# Substitutions in a minibinder against nucleoside-triphosphatase DRJ56_06120

The surface this binder covers is made mostly of loops, bordered by strands and helices. It is rich in arginines, with prolines, glycines and a few hydrophobic side chains among them. It belongs to nucleoside-triphosphatase DRJ56_06120 from the TACK group, and the binder is a helical protein of 86 residues.

Target sequence: MRSGTPRGGAPKILVTGRPGIGKTTVVRRVAELCSRAGLKAGGMVTYEVREGGRRVGFKILDLMTGEEGVLAWVGLPGRLRVGRYTVSLEGLEGVGVRAIRRALEGADVVIIDEIGPMELYSEEFKRAVEDALASDKPVVATIHVRADRYPFCRRVKSTPGVKVYTVTLSNRNALPRVIFSELSSLLRG

Starting binder: MSLPEQLRPIVVELSDATERNVDGREAREARRRLKALLAELVAEDPYYTELRDRFRWYLRNERRMSRGERKRRMFAFIDYADDYYR

Co-folded model of the target and the binder:
Amino acid sequence: MRSGTPRGGAPKILVTGRPGIGKTTVVRRVAELCSRAGLKAGGMVTYEVREGGRRVGFKILDLMTGEEGVLAWVGLPGRLRVGRYTVSLEGLEGVGVRAIRRALEGADVVIIDEIGPMELYSEEFKRAVEDALASDKPVVATIHVRADRYPFCRRVKSTPGVKVYTVTLSNRNALPRVIFSELSSLLRG
Amino acid sequence: MSLPEQLRPIVVELSDATERNVDGREAREARRRLKALLAELVAEDPYYTELRDRFRWYLRNERRMSRGERKRRMFAFIDYADDYYR
């Protein structure tokens, strides 16, 4: 009896897909469905920031507290870069990782958006993801479409019991309810 | 140099040149350079096929667009290219 370790606990769901397909929208809608059902969704989500119609960076939102932090920004000093953005470990760890930890302590569902190149600069982030997958809490996370290039992401995807959904134009409107149904059926038995 | 860093100067040049004269030499040259870069990128890695196809779509529809729409779509194209790195 070695398979299904997350099966004995709670579902662990990964959402992936090409850039711009709507992965974040899918997981935000799952969080909304949870809230309407009386379930507390916690964790981190990311969003872009624009100035004058130009994207200047990304921020992290803690779903439980509303606290925000910088994930990455144009023109910040530092060596941790993805494209034209410099990653802020202070924001990622101080808000994002803490949001995951808070959710593990007090939420019904843990949301992690995104397990991707920016976030992977943080060992604290990787450990928080590992702890979430090993926990008894339901986890819904987005993961970069090229996750197989990263050893950490290959381990995440290979965790027994993890289920992966690929977002497409044809399924993206239906996926939030599909995922929510899996979460709620297991939580209610 | 990252792909968005390589693409951005050409996209900005295309936007500026097109605003001055959509049929001008500068605009035609910028289109040619960007097409060549995207073609090389796809030849090395098909992951970028949709990025190239978005630019091809833009070129087919460019003349039907207002000046404002062309500018908005070129800025959006830069952001879309960045997403391939995120």

All structures here are computed, as is every verdict on whether a substitution strengthens, weakens or preserves binding; nothing is measured. Each trial modifies the running best, initially the starting binder.

## Trial 1: S to D at position 2, D to E at position 82

Binder S2, in a loop, grazes target G83. Binder D82, in helix 4, forms salt bridges with target R55 and R84, and both hydrogen-bonds to and rests against target Y85. With D at 2 and E at 82, the binder is predicted to underperform the running best. It has no reliable placement on the target, so neither substitution can be singled out.

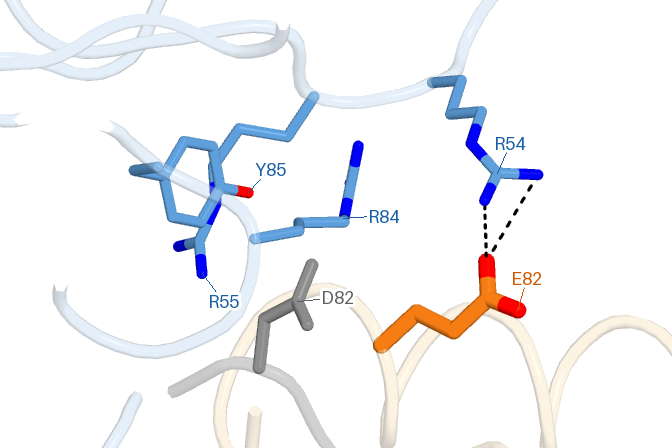
D to E at position 82, with the old side chain gray, the new one orange, and target R54, R55, R84 and Y85 blue. Only one of the repeated predictions is pictured each time, with dashes for its possible hydrogen bonds; some don't hold up in repeat predictions, and the text doesn't count them.

## Trial 2: E to R at position 50, D to Q at position 83

Binder E50, in helix 3, pairs with target R18, while binder D83, in helix 4, lies against target P19 and pairs with target R55. With R and Q in their places, the modelled association seems to deteriorate. No dependable pose emerges. Both substitutions remove an acid facing an arginine, so either could be responsible.

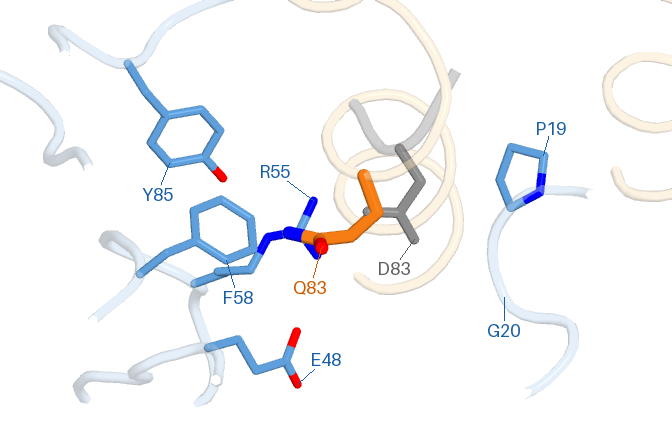
D to Q at position 83, laid onto the earlier pose, near target P19, R55 and F58.

## Trial 3: D to G at position 83

Here binder D83 alone changes, to glycine, from its place against target P19 and R55. In predicted binding, the variant is impaired. Its position on the target is uncertain. Glycine offers neither charge nor a side chain for contact, and it may also loosen the helix.

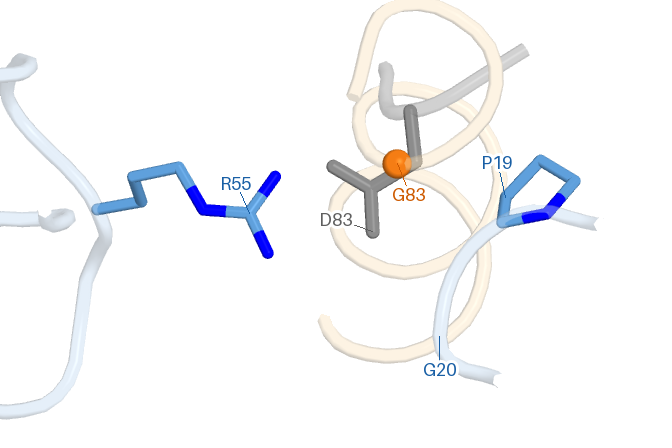
D to G at position 83, with target P19, G20 and R55.

## Trial 4: Y to Q at position 47, D to Y at position 83

Binder Y47, in helix 3, leans on target V145 and R146 and becomes glutamine; binder D83, the partner of target P19 and R55, becomes tyrosine. Computed binding trails that of the running best. The model finds no convincing arrangement. Losing the charge at 83 would fit the earlier trials, but position 47 may contribute.

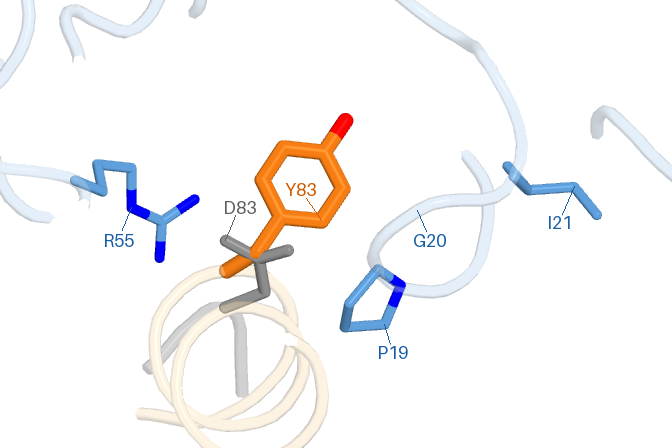
D to Y at position 83, laid onto the earlier pose, near target P19, I21 and R55.

## Trial 5: D to P at position 45

Binder D45, in the loop before helix 3, forms a salt bridge with target R146. The proline mutant is expected to bind less avidly than the running best. Its pose is unresolved. Proline removes the charge and restricts the backbone, and either effect could matter.

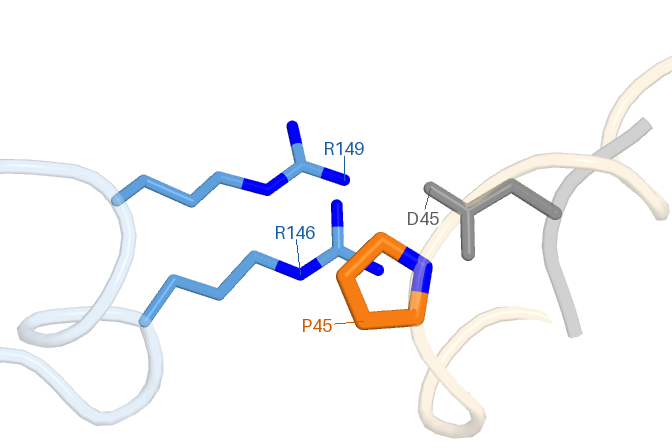
D to P at position 45, laid onto the earlier pose, with target R146 and R149.

## Trial 6: D to W at position 82

Tryptophan replaces binder D82, which engages target R55, R84 and Y85. Compared with the running best, its predicted binding is worse. No trustworthy complex forms in the model. A bulky neutral ring probably makes a poor replacement for an acid between arginines.

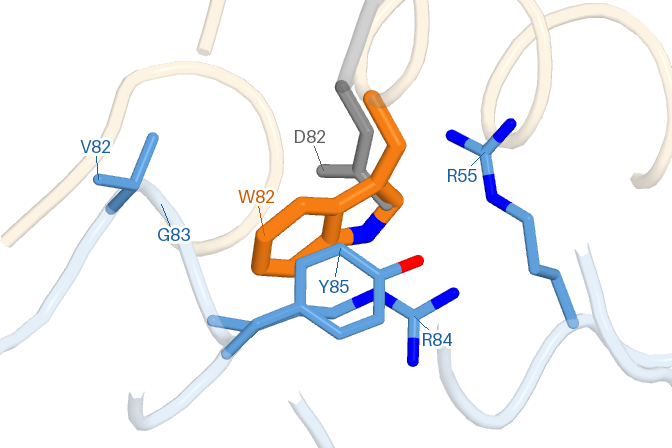
D to W at position 82, laid onto the earlier pose, near target R55, R84 and Y85.

## Trial 7: R to E at position 8, D to E at position 82

Binder R8, in helix 1, sits near the like charges of target R54 and R84, and binder D82 contacts target R55, R84 and Y85. With glutamate at both positions, the binder is predicted to outperform the running best, and both substitutions are carried forward.

Binder E8 forms a salt bridge with target R54. Binder E82 keeps the aspartate's partners and also lies along target R84, although binder R86 now approaches the like charge of target R55. Turning repulsion into attraction at 8 is a plausible explanation, especially as E82 also appears in the unsuccessful trial 1, but neither substitution is tested alone.

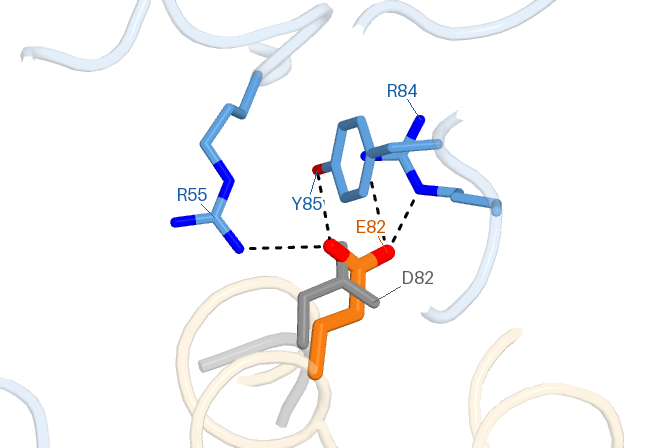
D to E at position 82, with target R55, R84 and Y85.

## Trial 8: F to W at position 75

Binder F75, in helix 4, rests against target R54. With tryptophan there, the modelled association seems to hold, and the running best is unchanged. The larger ring also reaches target G53, while binder R86 gains contact with target F58 and E114. Either aromatic ring can apparently lie against the arginine, and the added contacts bring no evident benefit.

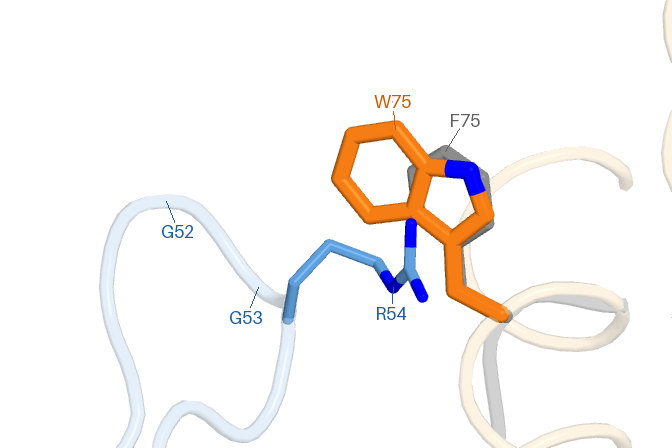
F to W at position 75, with target G52, G53 and R54.

## Trial 9: E to K at position 50, D to N at position 83

Binder E50 pairs with target R18, and binder D83 meets target P19 and R55. With lysine and asparagine respectively, predicted binding is severely impaired. The binder cannot be placed with any certainty. Asparagine has nearly the shape of aspartate, which points toward charge, but the simultaneous reversal at 50 prevents assigning the loss to either position.

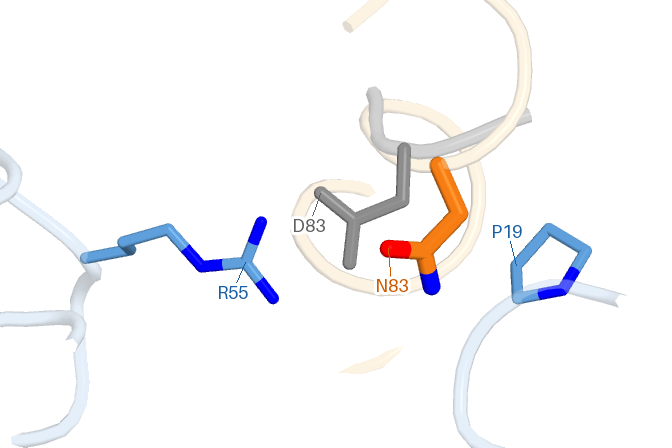
D to N at position 83, with target P19 and R55.

## Trial 10: R to D at position 63, F to W at position 75

Binder R63, in helix 3, has no lasting contact with the target, and binder F75 rests on target R54. Computed binding by the variant with D63 and W75 far surpasses that of the running best, and both substitutions are kept.

Binder D63 also makes no steady contact, and W75 stays on target R54. Elsewhere, binder Y47 reaches target P19, binder D79 hydrogen-bonds to the backbone of target R55, and binder R86 meets target F58. The salt bridges from binder E8 and E50 disappear. Since W75 alone changes little, D63 seems to matter, by itself or with W75. It may act by making the binder less positive against a cationic surface; the contacts do not settle this.

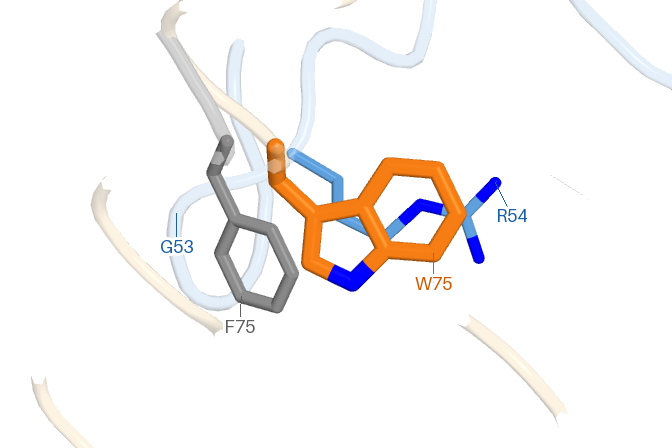
F to W at position 75, with target G53 and R54.

## Trial 11: E to P at position 50, W to L at position 75

Binder E50 now lies against target R18, and binder W75 against target R54. The mutant with P50 and L75 is expected to bind far less avidly than the running best. Both new residues keep those partners, and binder E8 regains its bridge to target R54, but binder Y80 loses its hold on target P19. Proline may distort helix 3, or leucine may cover the arginine less well than a flat ring.

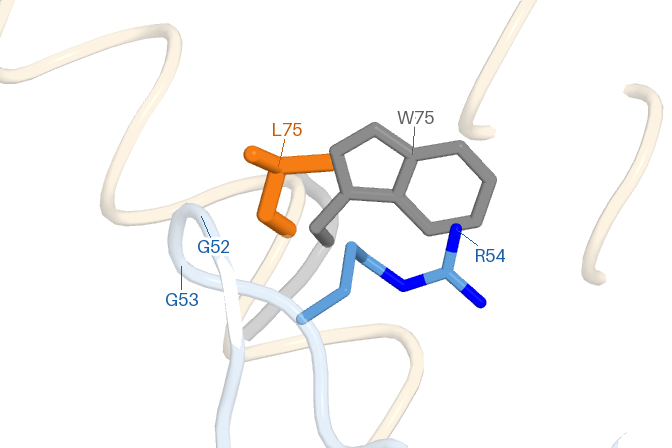
W to L at position 75, with target G52, G53 and R54.

## Trial 12: E to A at position 82

Binder E82 bridges target R55 and R84 and hydrogen-bonds to target Y85. Set against the running best, the alanine variant is predicted to bind much worse. Alanine only brushes target R55, the binder shifts, and binder D79 and Y80 lose hydrogen bonds to the target backbone. New contacts from binder Y85 and R86 do not compensate. The acid at 82 probably anchors helix 4.

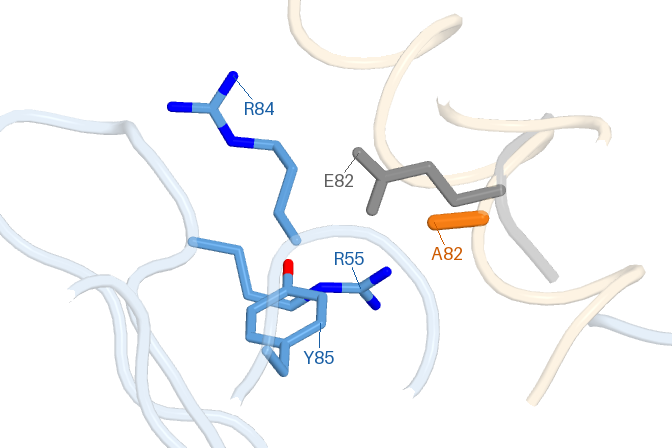
E to A at position 82, with target R55, R84 and Y85.

## Trial 13: Y to N at position 84

Binder Y84, in helix 4, lies against target P19. With asparagine there, the binder is predicted to underperform the running best by a wide margin. No reliable pose remains. Aromatic rings stack well on proline, and a small polar side chain probably cannot supply that surface.

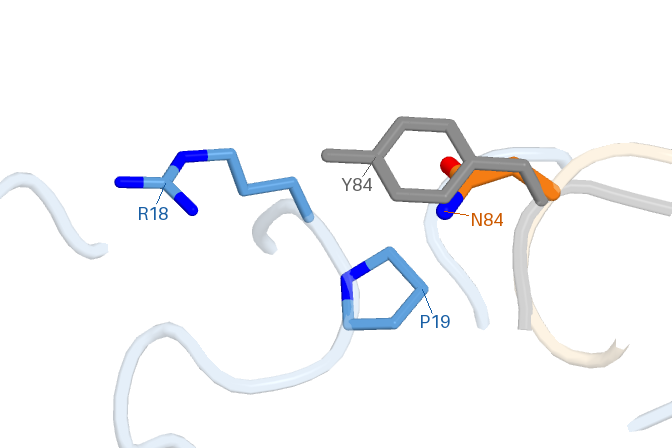
Y to N at position 84, with target R18 and P19.

## Trial 14: Y to N at position 48, E to G at position 82

Binder Y48, in helix 3, skims target R146, while binder E82 holds target R55, R84 and Y85. With N48 and G82, the modelled association seems to deteriorate sharply. Neither new residue keeps a steady contact. The binder shifts, gaining some polar contacts but losing those of binder Y47 and Y80 with target P19. Given the alanine result, losing the acid at 82 could suffice, though N48 may add to the damage.

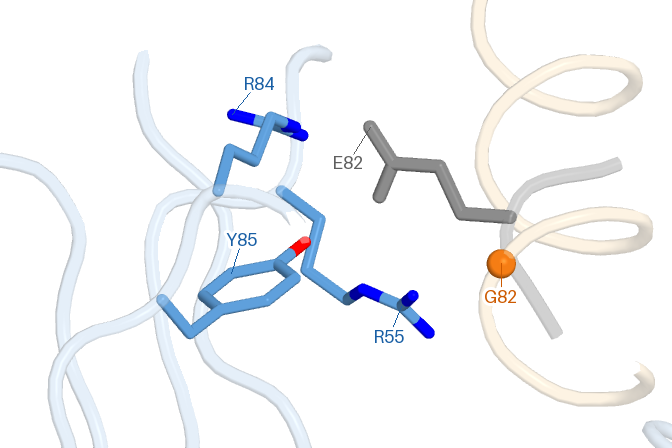
E to G at position 82, with target R55, R84 and Y85.

## Trial 15: K to H at position 35

Binder K35, in helix 2, makes no sustained contact with the target. In predicted binding, the histidine variant is greatly improved, and it becomes the running best.

Histidine makes no such contact either. However, binder E8 and V12 now lie against target G83, with E8 hydrogen-bonding to its backbone. Binder D79 and Y80 lose hydrogen bonds to the target backbone, and binder R86 leaves target V82. The effect appears indirect, perhaps through how helix 1 is positioned.

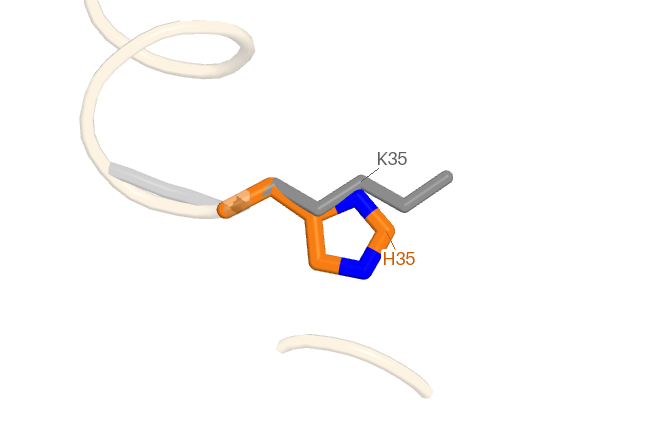
K to H at position 35, with the old binder laid onto the new pose and no target residue close enough to draw.

## Trial 16: H to A at position 35

Alanine replaces binder H35, which has no steady partner on the target. Computed binding falls far behind that of the running best. Alanine likewise stays clear of the target, and binder E8 and V12 leave target G83, although binder E50 and R86 gain contacts. Removing lysine's charge therefore cannot by itself explain the previous trial. Histidine may support the helix 1 contacts in a way that neither lysine nor alanine does.

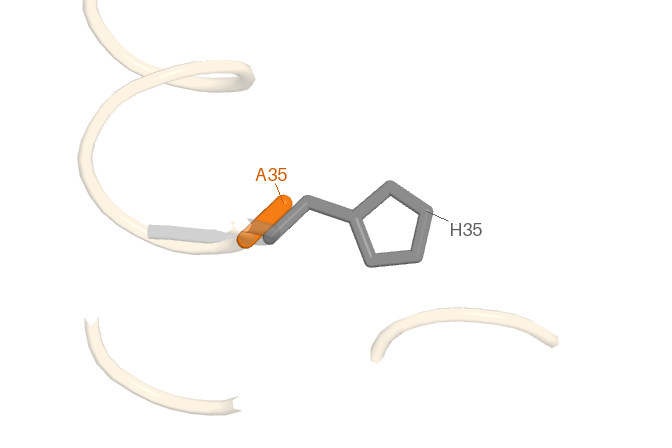
H to A at position 35, with the old binder laid onto the new pose and no target residue within drawing range.

## Trial 17: Y to D at position 47

Binder Y47 spreads across target R18, P19, V145 and R146. The aspartate mutant is expected to bind about as well as the running best, so tyrosine stays. Binder D47 forms a salt bridge with target R146, and binder Y48 and E50 settle against target R146 and R18 respectively. Meanwhile, binder R54 nears the like charge of target R18, and binder W75 leaves target R84. The new charge pair and the neighbours' contacts may offset the lost ring.

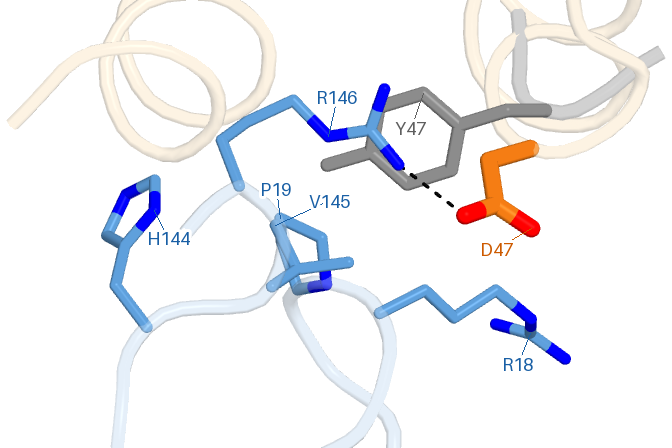
Y to D at position 47, with target R18, P19, V145 and R146.

## What this target wants from a binder

The best design comes from trial 15 and is predicted to bind far better than the start, with a confidently modelled interface. It carries R to E at position 8, K to H at 35, R to D at 63, F to W at 75 and D to E at 82.

Final binder: MSLPEQLEPIVVELSDATERNVDGREAREARRRLHALLAELVAEDPYYTELRDRFRWYLRNEDRMSRGERKRRMWAFIDYAEDYYR

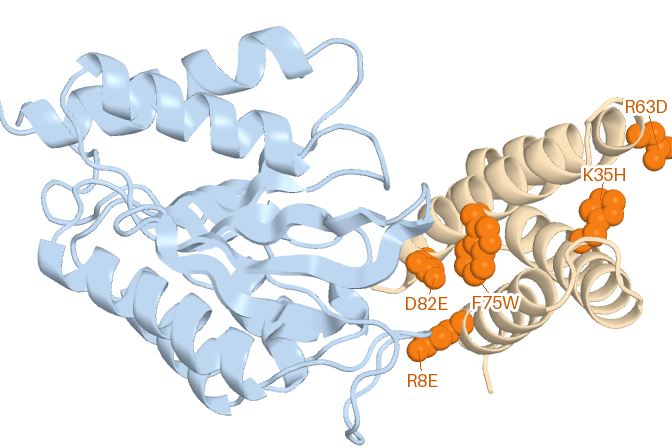
The final complex, with the target pale blue, the binder pale orange, and side chains that differ from the start as orange spheres.

The predictions favor acids facing the target's arginines, with helix 4 carrying much of the interface. Binder position 82 wants an acid for target R55 and R84, and position 83 an aspartate beside target P19 and R55. Binder D45 pairs with target R146. Binder D79 pairs with target R50 and R84, though it is never varied.

They also favor aromatic rings at binder position 84, against target P19, and at 75, where F and W both suit target R54. Position 47 accepts tyrosine or aspartate. In helix 1, binder E8 and V12 meet target G83. Away from the interface, H35 is preferred, as is D63 alongside W75, for reasons that remain uncertain.

The predictions argue against removing the acid at 82 or 83, putting proline at 45, or replacing the ring at 84 with a small polar group. A basic residue or proline at 50 is also suspect, although each appears only alongside another substitution.